Target, a bacterial DUF892 family protein: MNDTRSQLNSLLAYWLEHNVEHGAEFREWADKIAVEHADIAEQLRKAADKMAEADGHLNRAQQLLK

Starting binder, an antibody Fv: VH: EVKLLESGGGLVKPGGSLKLSCTASGITYTNLGQSWVRQIPEKRLEWVASIKSSGALKYPDSVAGRFTISRDNVRNILYLQMSSLRSEDTALYYCARGYALKYWGQGTLVTVSS VL: DIVMTQAAFSNPVTLGTSASISCRSTKSVVFFFGIIELYWYLQKPGQSPQLLIYQLSNRASGVPNRFSSSGSGTDFTLRISRVEAEDVGVYYCAQNLNFRRTFGGGTKLEIK

The predicted pose of the binder on its target:
């Protein structure tokens, strides 16, 4: 019946899992570049922190949709 | 760098139970989705359980109700509790991490036989 | 569930030439925004599977660009240009639409 809710549920599940992976990748690359370019590493870690905050909202949205 | 290591495999009789563990090291972030995939000797790969980063669980019909995936994020351990085992559950069991199964362990062998 | 089908063996190839491995799904594996949930894995002799390609055409980190993947609808092809001895193994396709992953039966790459 409510196709919008079903589609959004599928998208939230997908987005959440992929955003978590992107955050992990940012942290991995921050570690790789930290000795050579500490300033780049700092920005990647800040980006990962912001992704984690966004993931919290995506998770909450998915819980509210249940 | 990332290393996954399964343990807990062995010989078990039909109808029996077994709990597998997967330890991880070299991972800087522990909330990735995690899965168990089994390989029937020499042949097929079959996904048998996932726990998403959200905590949501997924199973194929072939093991639903018999297998339970769980994790201990503090100790960085993934588990697979298997019950009501059948001969067709005989396989090498891998743990894997990531949505695309980017990281794989070496596997632990489960043999279900009389 | 979506069944993935592969031939068990590829045609044997000469080192340095190209190989193609086919995979077919029983249903479309397209997600929203045109995302295609098709994956390729290589299992070298005595090793665990390793990810080669994710979401149809993206190479995993460390995978040489002589590996490529294409397809549409329900028919997919992994192409390996300039085959090397290290490419020997079994190639699996898989789909993960709606988190219900299924694998093909695997195609063994053989060198002449």
């Amino acid at each position: 019946m409510n196709d919008t809710r079903s589609q959004l549920n599928s998208l939230l599940a997908y987005w959440l899992e992929h955003n978590v992976e992107h955050g992990a990748e940012f942290r991995e690359w921050a570690d790789k570049i930290a000795v050579e370019h500490a300033d780049i590493a700092e920005q990647l870690r800040k980006a990962a922190d912001k992704m984690a905050e966004a993931d919290g909202h995506l998770n909450r949205a998915q819980q509210l949709l249940k | 760098e990332v290393k996954l290591l399964e343990s807990g495999g062995g010989l078990v009789k039909p109808g029996g139970s077994l709990k597998l563990s997967c330890t991880a090291s070299g991972i800087t972030y522990t909330n990735l989705g995690q899965s168990w995939v089994r390989q029937i000797p020499e042949k097929r790969l079959e996904w048998v359980a996932s726990i998403k980063s959200s905590g949501a669980l997924k199973y194929p019909d072939s093991v639903a109700g018999r297998f339970t995936i769980s994790r201990d994020n503090v100790r960085n351990i993934l588990y697979l509790q298997m019950s009501s085992l059948r001969s067709e559950d005989t396989a090498l069991y891998y743990c894997a991490r990531g949505y695309a199964l980017k990281y794989w362990g070496q596997g632990t062998l489960v043999t279900v036989s009389s | 569930d979506i069944v993935m089908t592969q031939a068990a063996f590829s045609n044997p190839v000469t080192l340095g030439t190209s190989a193609s491995i086919s995979c077919r799904s029983t249903k479309s594996v397209v997600f929203f925004f045109g995302i295609i949930e098709l994956y390729w894995y290589l299992q070298k002799p005595g090793q665990s599977p390793q990810l080669l390609i994710y979401q149809l055409s993206n190479r995993a980190s460390g995978v040489p660009n002589r590996f490529s993947s294409s397809g549409s609808g329900t028919d997919f092809t992994l192409r390996i240009s300039r085959v090397e001895a290290e490419d020997v193994g079994v190639y699996y396709c898989a789909q993960n639409l709606n988190f219900r992953r299924t694998f093909g039966g695997g195609t063994k790459l053989e060198i002449k």

The site is a helical surface of the target, running from Q7 to D31, with N59 and Q62 nearby. The binder's light chain covers one end: F31, F32, F33 and I35 gather around target Q7, S10, L11, Y14 and W15, Q55 hydrogen-bonds to Y14, and F99 rests on A13 and E17. The heavy chain covers the rest: Y99 lies against target Y14 and H18, K52 and S53 meet E17, L32 meets E21, and Y29 reaches A24 and R27.

Antibody positions are numbered sequentially along each chain. Every structure and binding outcome here comes from computation rather than experiment. Each mutant is compared with the reference, the best design up to that point, beginning with the starting Fv.

## Mutant 1

Would Y to N at heavy-chain position 99, with F to R at light-chain position 32 and F to L at light-chain position 99, help or hurt the interaction with the target?

Result: Hurt, and badly, by prediction. The mutant cannot be placed reliably on the target, so its contacts are unknown. In the reference, heavy-chain Y99 covers target Y14 and H18, light-chain F32 covers Q7 and L11, and light-chain F99 covers A13 and E17. Removing all these rings may strip away too much nonpolar contact, though no single swap can be blamed.

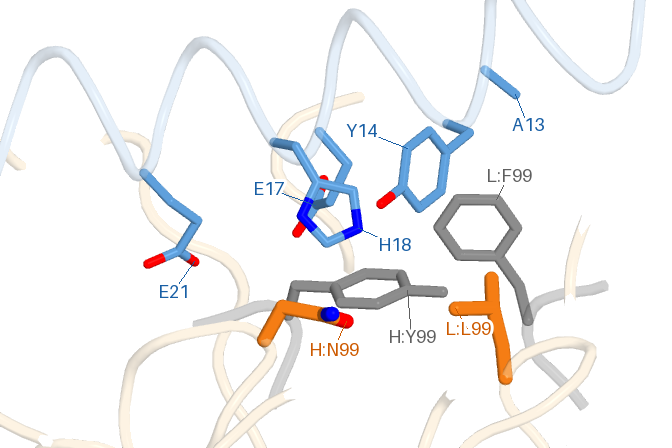
Heavy-chain Y to N and light-chain F to L, each at position 99, with old side chains in gray, new ones in orange and target A13, Y14, E17, H18 and E21 in blue. Throughout, dashed lines are the polar contacts of just the one model drawn; the text counts only contacts that most of the models share.

## Mutant 2

How would S to G at heavy-chain position 54 change the interaction with the target?

Result: It likely wouldn't change the predicted binding. The serine only grazes target E17 and N59, and the glycine grazes these and L16. Heavy-chain Y99 picks up contact with E17. The serine side chain seems to contribute little at this edge of the site. The reference stays.

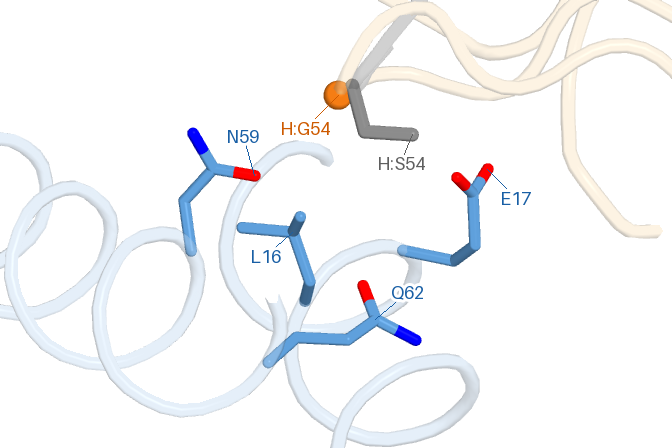
S to G at heavy-chain position 54, near target L16, E17, N59 and Q62.

## Mutant 3

If Y to R at heavy-chain position 99 were adopted, would it be worth keeping for binding purposes?

Result: No, predicted binding declines. The arginine keeps the backbone hydrogen bond to target E21 and lies along Y14, E17 and E21, but loses the tyrosine's contact with H18. A positive charge might seem suited to these glutamates, yet no salt bridge appears. A flat ring spanning Y14 and H18 probably fits better than a flexible chain.

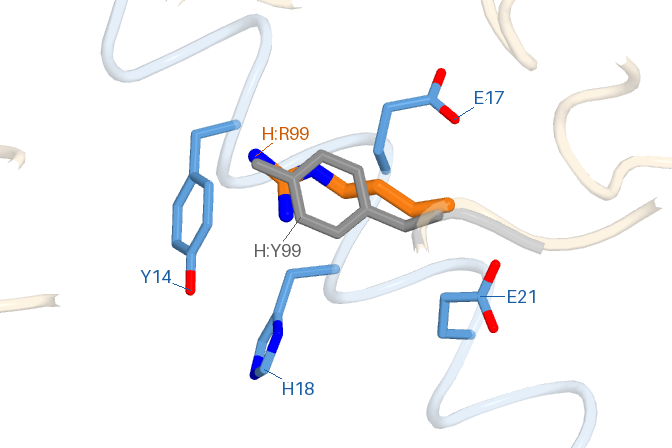
Y to R at heavy-chain position 99, with target Y14, E17, H18 and E21.

## Mutant 4

Is the light-chain variant with F to I at position 32, E to W at position 37 and F to Y at position 99 a poorer binder than the reference?

Result: Yes, it is predicted to be far poorer. No dependable bound structure emerges. In the reference, F32 sits against target Q7 and L11, F99 sits against A13 and E17, and E37 just skims Y14. A bulky tryptophan could crowd the area around Y14, or either phenylalanine could be hard to replace; this mutant cannot separate those possibilities.

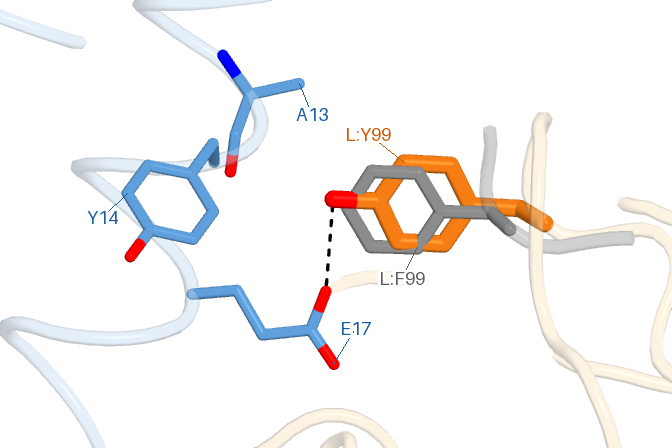
F to Y at light-chain position 99, with target A13, Y14 and E17.

## Mutant 5

Are the heavy-chain swaps Y to F at position 29, S to L at position 53 and Y to T at position 99 together expected to be affinity-enhancing or affinity-reducing?

Result: Expected to be strongly reducing. F29 keeps target A24 but lets go of R27. L53 retains the backbone hydrogen bond to E17 and the contact with V20, but cannot make the serine's side-chain bond to E17. T99 stays near H18 and adds a hydrogen bond to E21, yet no longer reaches Y14. The new bond evidently does not offset the combined losses.

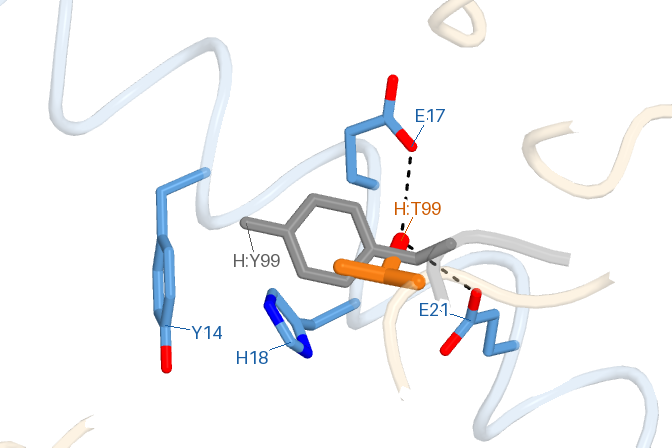
Y to T at heavy-chain position 99, with target Y14, E17, H18 and E21.

## Mutant 6

Does G to N at heavy-chain position 33, with I to S at light-chain position 35 and E to Q at light-chain position 37, weaken or strengthen binding?

Result: It weakens predicted binding greatly. The modelled complex is too uncertain to show new contacts. Originally, G33 lies just within reach of target E17, while I35 presses against Y14 and E37 brushes it. Serine may give up useful nonpolar cover for Y14, and asparagine may not fit where glycine does, but neither swap is tested alone.

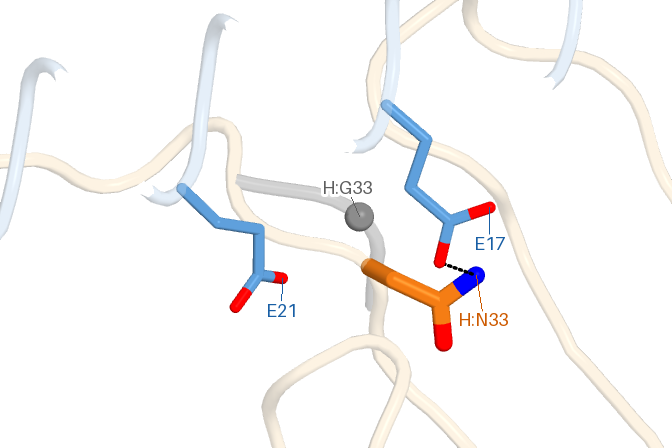
G to N at heavy-chain position 33, near target E17 and E21.

## Mutant 7

Would the heavy-chain swaps N to L at position 31, S to N at position 53 and Y to P at position 99 help or hurt the interaction?

Result: Hurt severely, according to the prediction. The mutant finds no convincing placement. In the reference, N31 has only marginal contact with target V20, whereas S53 hydrogen-bonds to E17 and the Y99 backbone bonds to E21. Proline lacks both an aromatic ring and a backbone NH, making it a plausible but unproven cause.

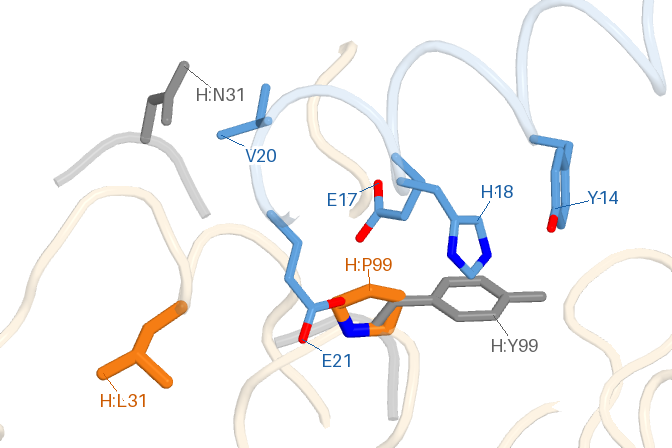
Y to P at heavy-chain position 99 and N to L at heavy-chain position 31, with target Y14, E17, H18, V20 and E21.

## Mutant 8

How would Y to E at heavy-chain position 29 change the interaction with the target?

Result: Predicted binding stays about the same. The tyrosine lies on target A24 and R27, while the glutamate lies on V20 and A24 and forms no salt bridge with R27. Elsewhere in the heavy chain, S53 trades V20 for L16, K52 loses E17 and Y99 gains it. Position 29 apparently does not need a ring. The reference is unchanged.

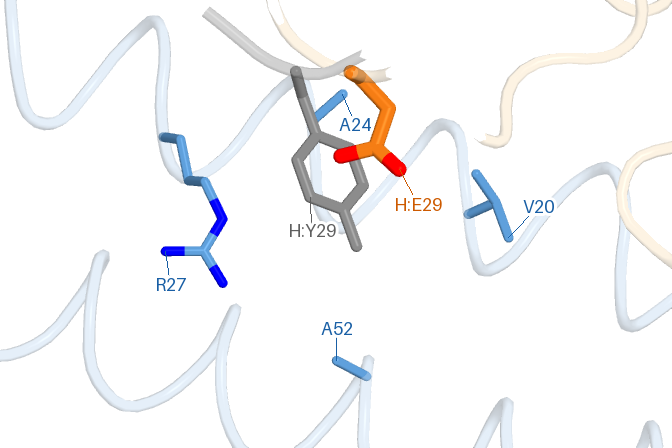
Y to E at heavy-chain position 29, with target V20, A24, R27 and A52.

## Mutant 9

If N to R at heavy-chain position 31 were adopted, would it be worth keeping for binding purposes?

Result: Not especially; computed binding barely changes. Like the asparagine, the arginine only skims target V20, although heavy-chain Y29 now contacts V20 too. The added charge finds no partner, which suggests a peripheral position. The swap is not kept.

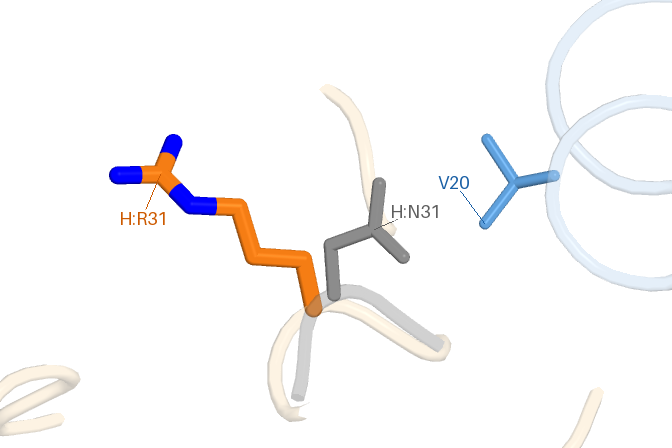
N to R at heavy-chain position 31, beside target V20.

## Mutant 10

Is the variant with S to L at heavy-chain position 53, Y to K at heavy-chain position 99 and F to S at light-chain position 33 a poorer binder than the reference?

Result: Yes, much poorer by prediction. Its position on the target is unresolved. The swaps remove the hydroxyl that bonds to target E17, the ring on Y14 and H18, and the ring on L11 and W15. Disturbing both ends of the interface probably matters, though each swap's share is unknown.

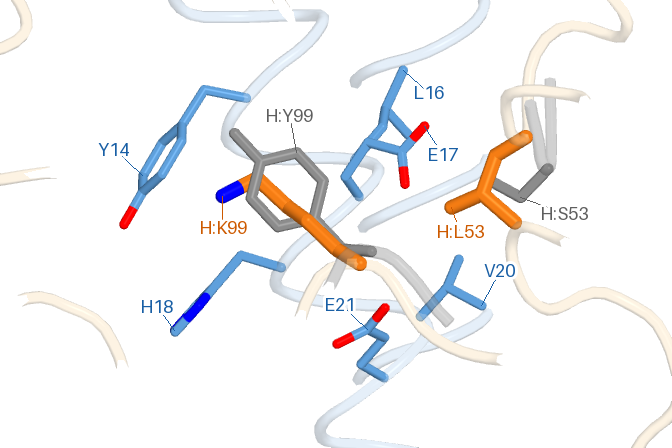
S to L at heavy-chain position 53 and Y to K at heavy-chain position 99, with target Y14, L16, E17, H18, V20 and E21.

## Mutant 11

Are the heavy-chain swaps T to F at position 28, S to E at position 53 and Y to W at position 99 together expected to be affinity-enhancing or affinity-reducing?

Result: Expected to be reducing. There are gains: F28 reaches target R27, E28 and D31, where threonine only grazed D31, heavy-chain Y29 hydrogen-bonds to E28, and heavy-chain K52 forms a salt bridge with E17. However, E53 loses the serine's hydrogen bonding and puts a negative charge beside E17. W99 contacts E17, H18 and E21 and hydrogen-bonds to E21, but gives up Y14 and the backbone bond. Charge repulsion and the losses at position 99 may outweigh the gains.

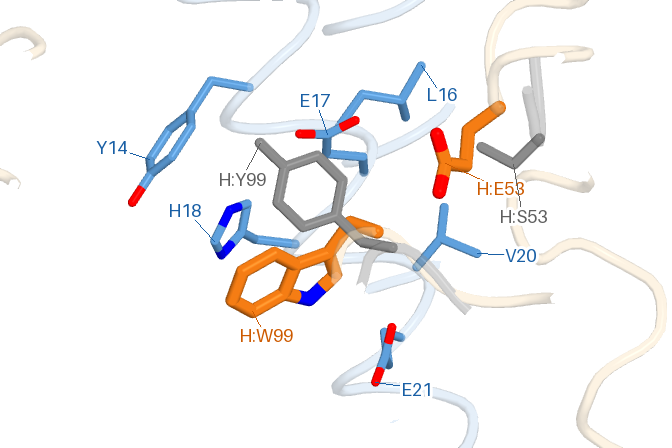
Y to W at heavy-chain position 99 and S to E at heavy-chain position 53, with target Y14, L16, E17, H18, V20 and E21.

## Mutant 12

Does Y to W at heavy-chain position 29 weaken or strengthen binding?

Result: Neither; predicted binding holds steady. The tryptophan leaves target A24 and R27 and makes no lasting contact, while heavy-chain L32 gains V20. As with glutamate here, the outcome suggests that the tyrosine's contacts are dispensable in this reference, which stays in place.

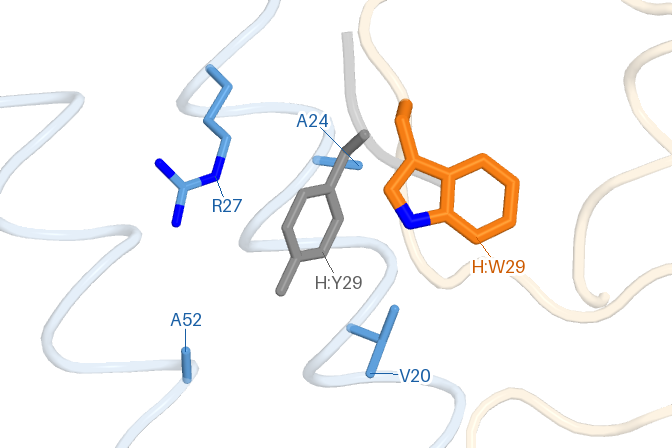
Y to W at heavy-chain position 29, with target V20, A24, R27 and A52.

## Mutant 13

Would F to Y at light-chain position 33 help or hurt the interaction with the target?

Result: Help, by prediction. The phenylalanine contacts target L11 and W15, while the tyrosine keeps only L11 and shows no new hydrogen bond. The contacts therefore do not explain the gain. One possibility is that the hydroxyl suits a partly exposed spot while the ring still covers L11. This mutant becomes the reference.

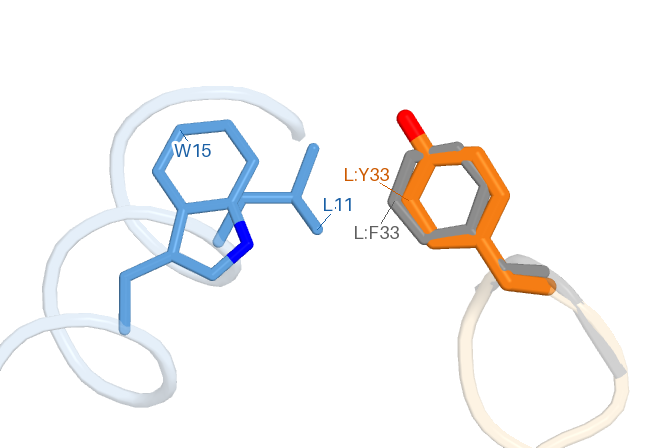
F to Y at light-chain position 33, with target L11 and W15.

## Mutant 14

How would the heavy-chain swaps T to D at position 30, L to F at position 32 and S to N at position 54 change the interaction?

Result: They are predicted to strengthen it. Where the leucine met only target E21, F32 spreads across V20, E21 and A24, a largely nonpolar patch suited to a broad ring. N54 turns the serine's glancing contact with N59 into a hydrogen bond. D30 just reaches A24, where threonine had no lasting contact, and heavy-chain Y29 gains a hydrogen bond to D31. Any of these may contribute. All three swaps join light-chain Y33 in the new reference.

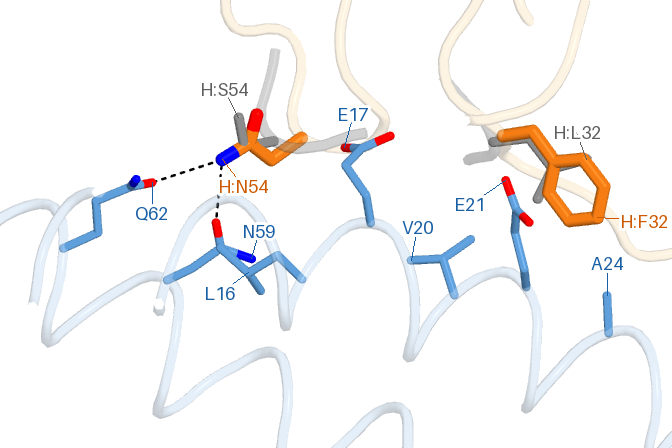
L to F at heavy-chain position 32 and S to N at heavy-chain position 54, with target L16, E17, V20, E21, A24, N59 and Q62.

## Mutant 15

If S to T at heavy-chain position 53 were adopted, would it be worth keeping for binding purposes?

Result: Not especially; predicted binding is about equal. Threonine keeps the backbone hydrogen bond to target E17 and the contact with V20. It loses the side-chain bond to E17 but lies against L16 and E17, which may compensate. The serine stays.

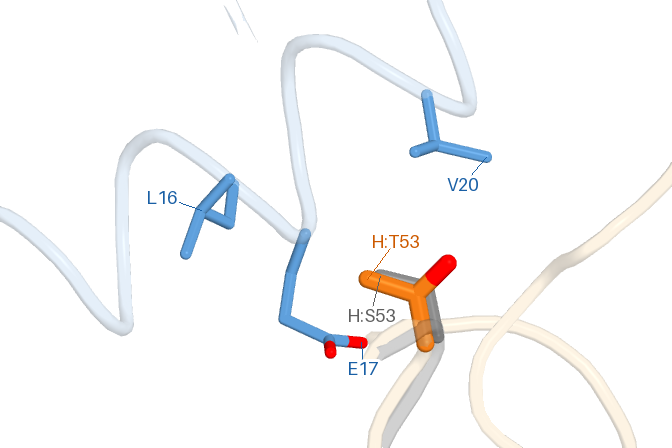
S to T at heavy-chain position 53, with target L16, E17 and V20.

## The best design

Mutant 14 is the best overall and is predicted to bind better than the start, with a confidently modelled interface. It carries light-chain Y33 and heavy-chain D30, F32 and N54.

Final sequence: VH: EVKLLESGGGLVKPGGSLKLSCTASGITYDNFGQSWVRQIPEKRLEWVASIKSNGALKYPDSVAGRFTISRDNVRNILYLQMSSLRSEDTALYYCARGYALKYWGQGTLVTVSS VL: DIVMTQAAFSNPVTLGTSASISCRSTKSVVFFYGIIELYWYLQKPGQSPQLLIYQLSNRASGVPNRFSSSGSGTDFTLRISRVEAEDVGVYYCAQNLNFRRTFGGGTKLEIK

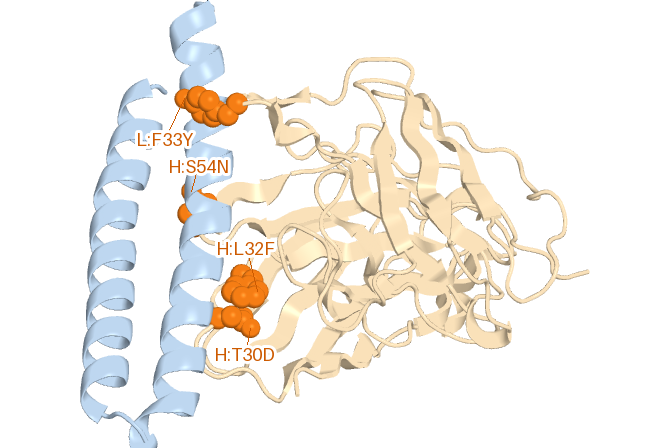
The whole final complex, with the target in pale blue, the binder in pale orange and side chains that differ from the start as orange spheres.

## What this target wants

The predictions favor aromatic and nonpolar cover along the helix. Tyrosine at heavy-chain position 99 has the clearest support: it spans target Y14, E17 and H18, with a backbone bond to E21. Every mutant replacing it fares worse, although only arginine is tested alone. In the light chain, F31, F32, I35 and F99 surround target L11 and Y14, Q55 bonds to Y14, and N98 bonds to S10; their individual importance is untested. Tyrosine is favored over phenylalanine at light-chain position 33.

In the heavy chain, the predictions favor a small residue, serine or threonine, at position 53, with its backbone bonded to target E17. They also favor F32 over V20 and A24 and N54 bonded to N59, as a set with D30. Positions 29 and 31 appear tolerant in the starting design.

The predictions argue against removing several interface rings at once, and against counting on added charge to find a partner. A negative charge beside target E17 also looks risky, though it appears only alongside other swaps.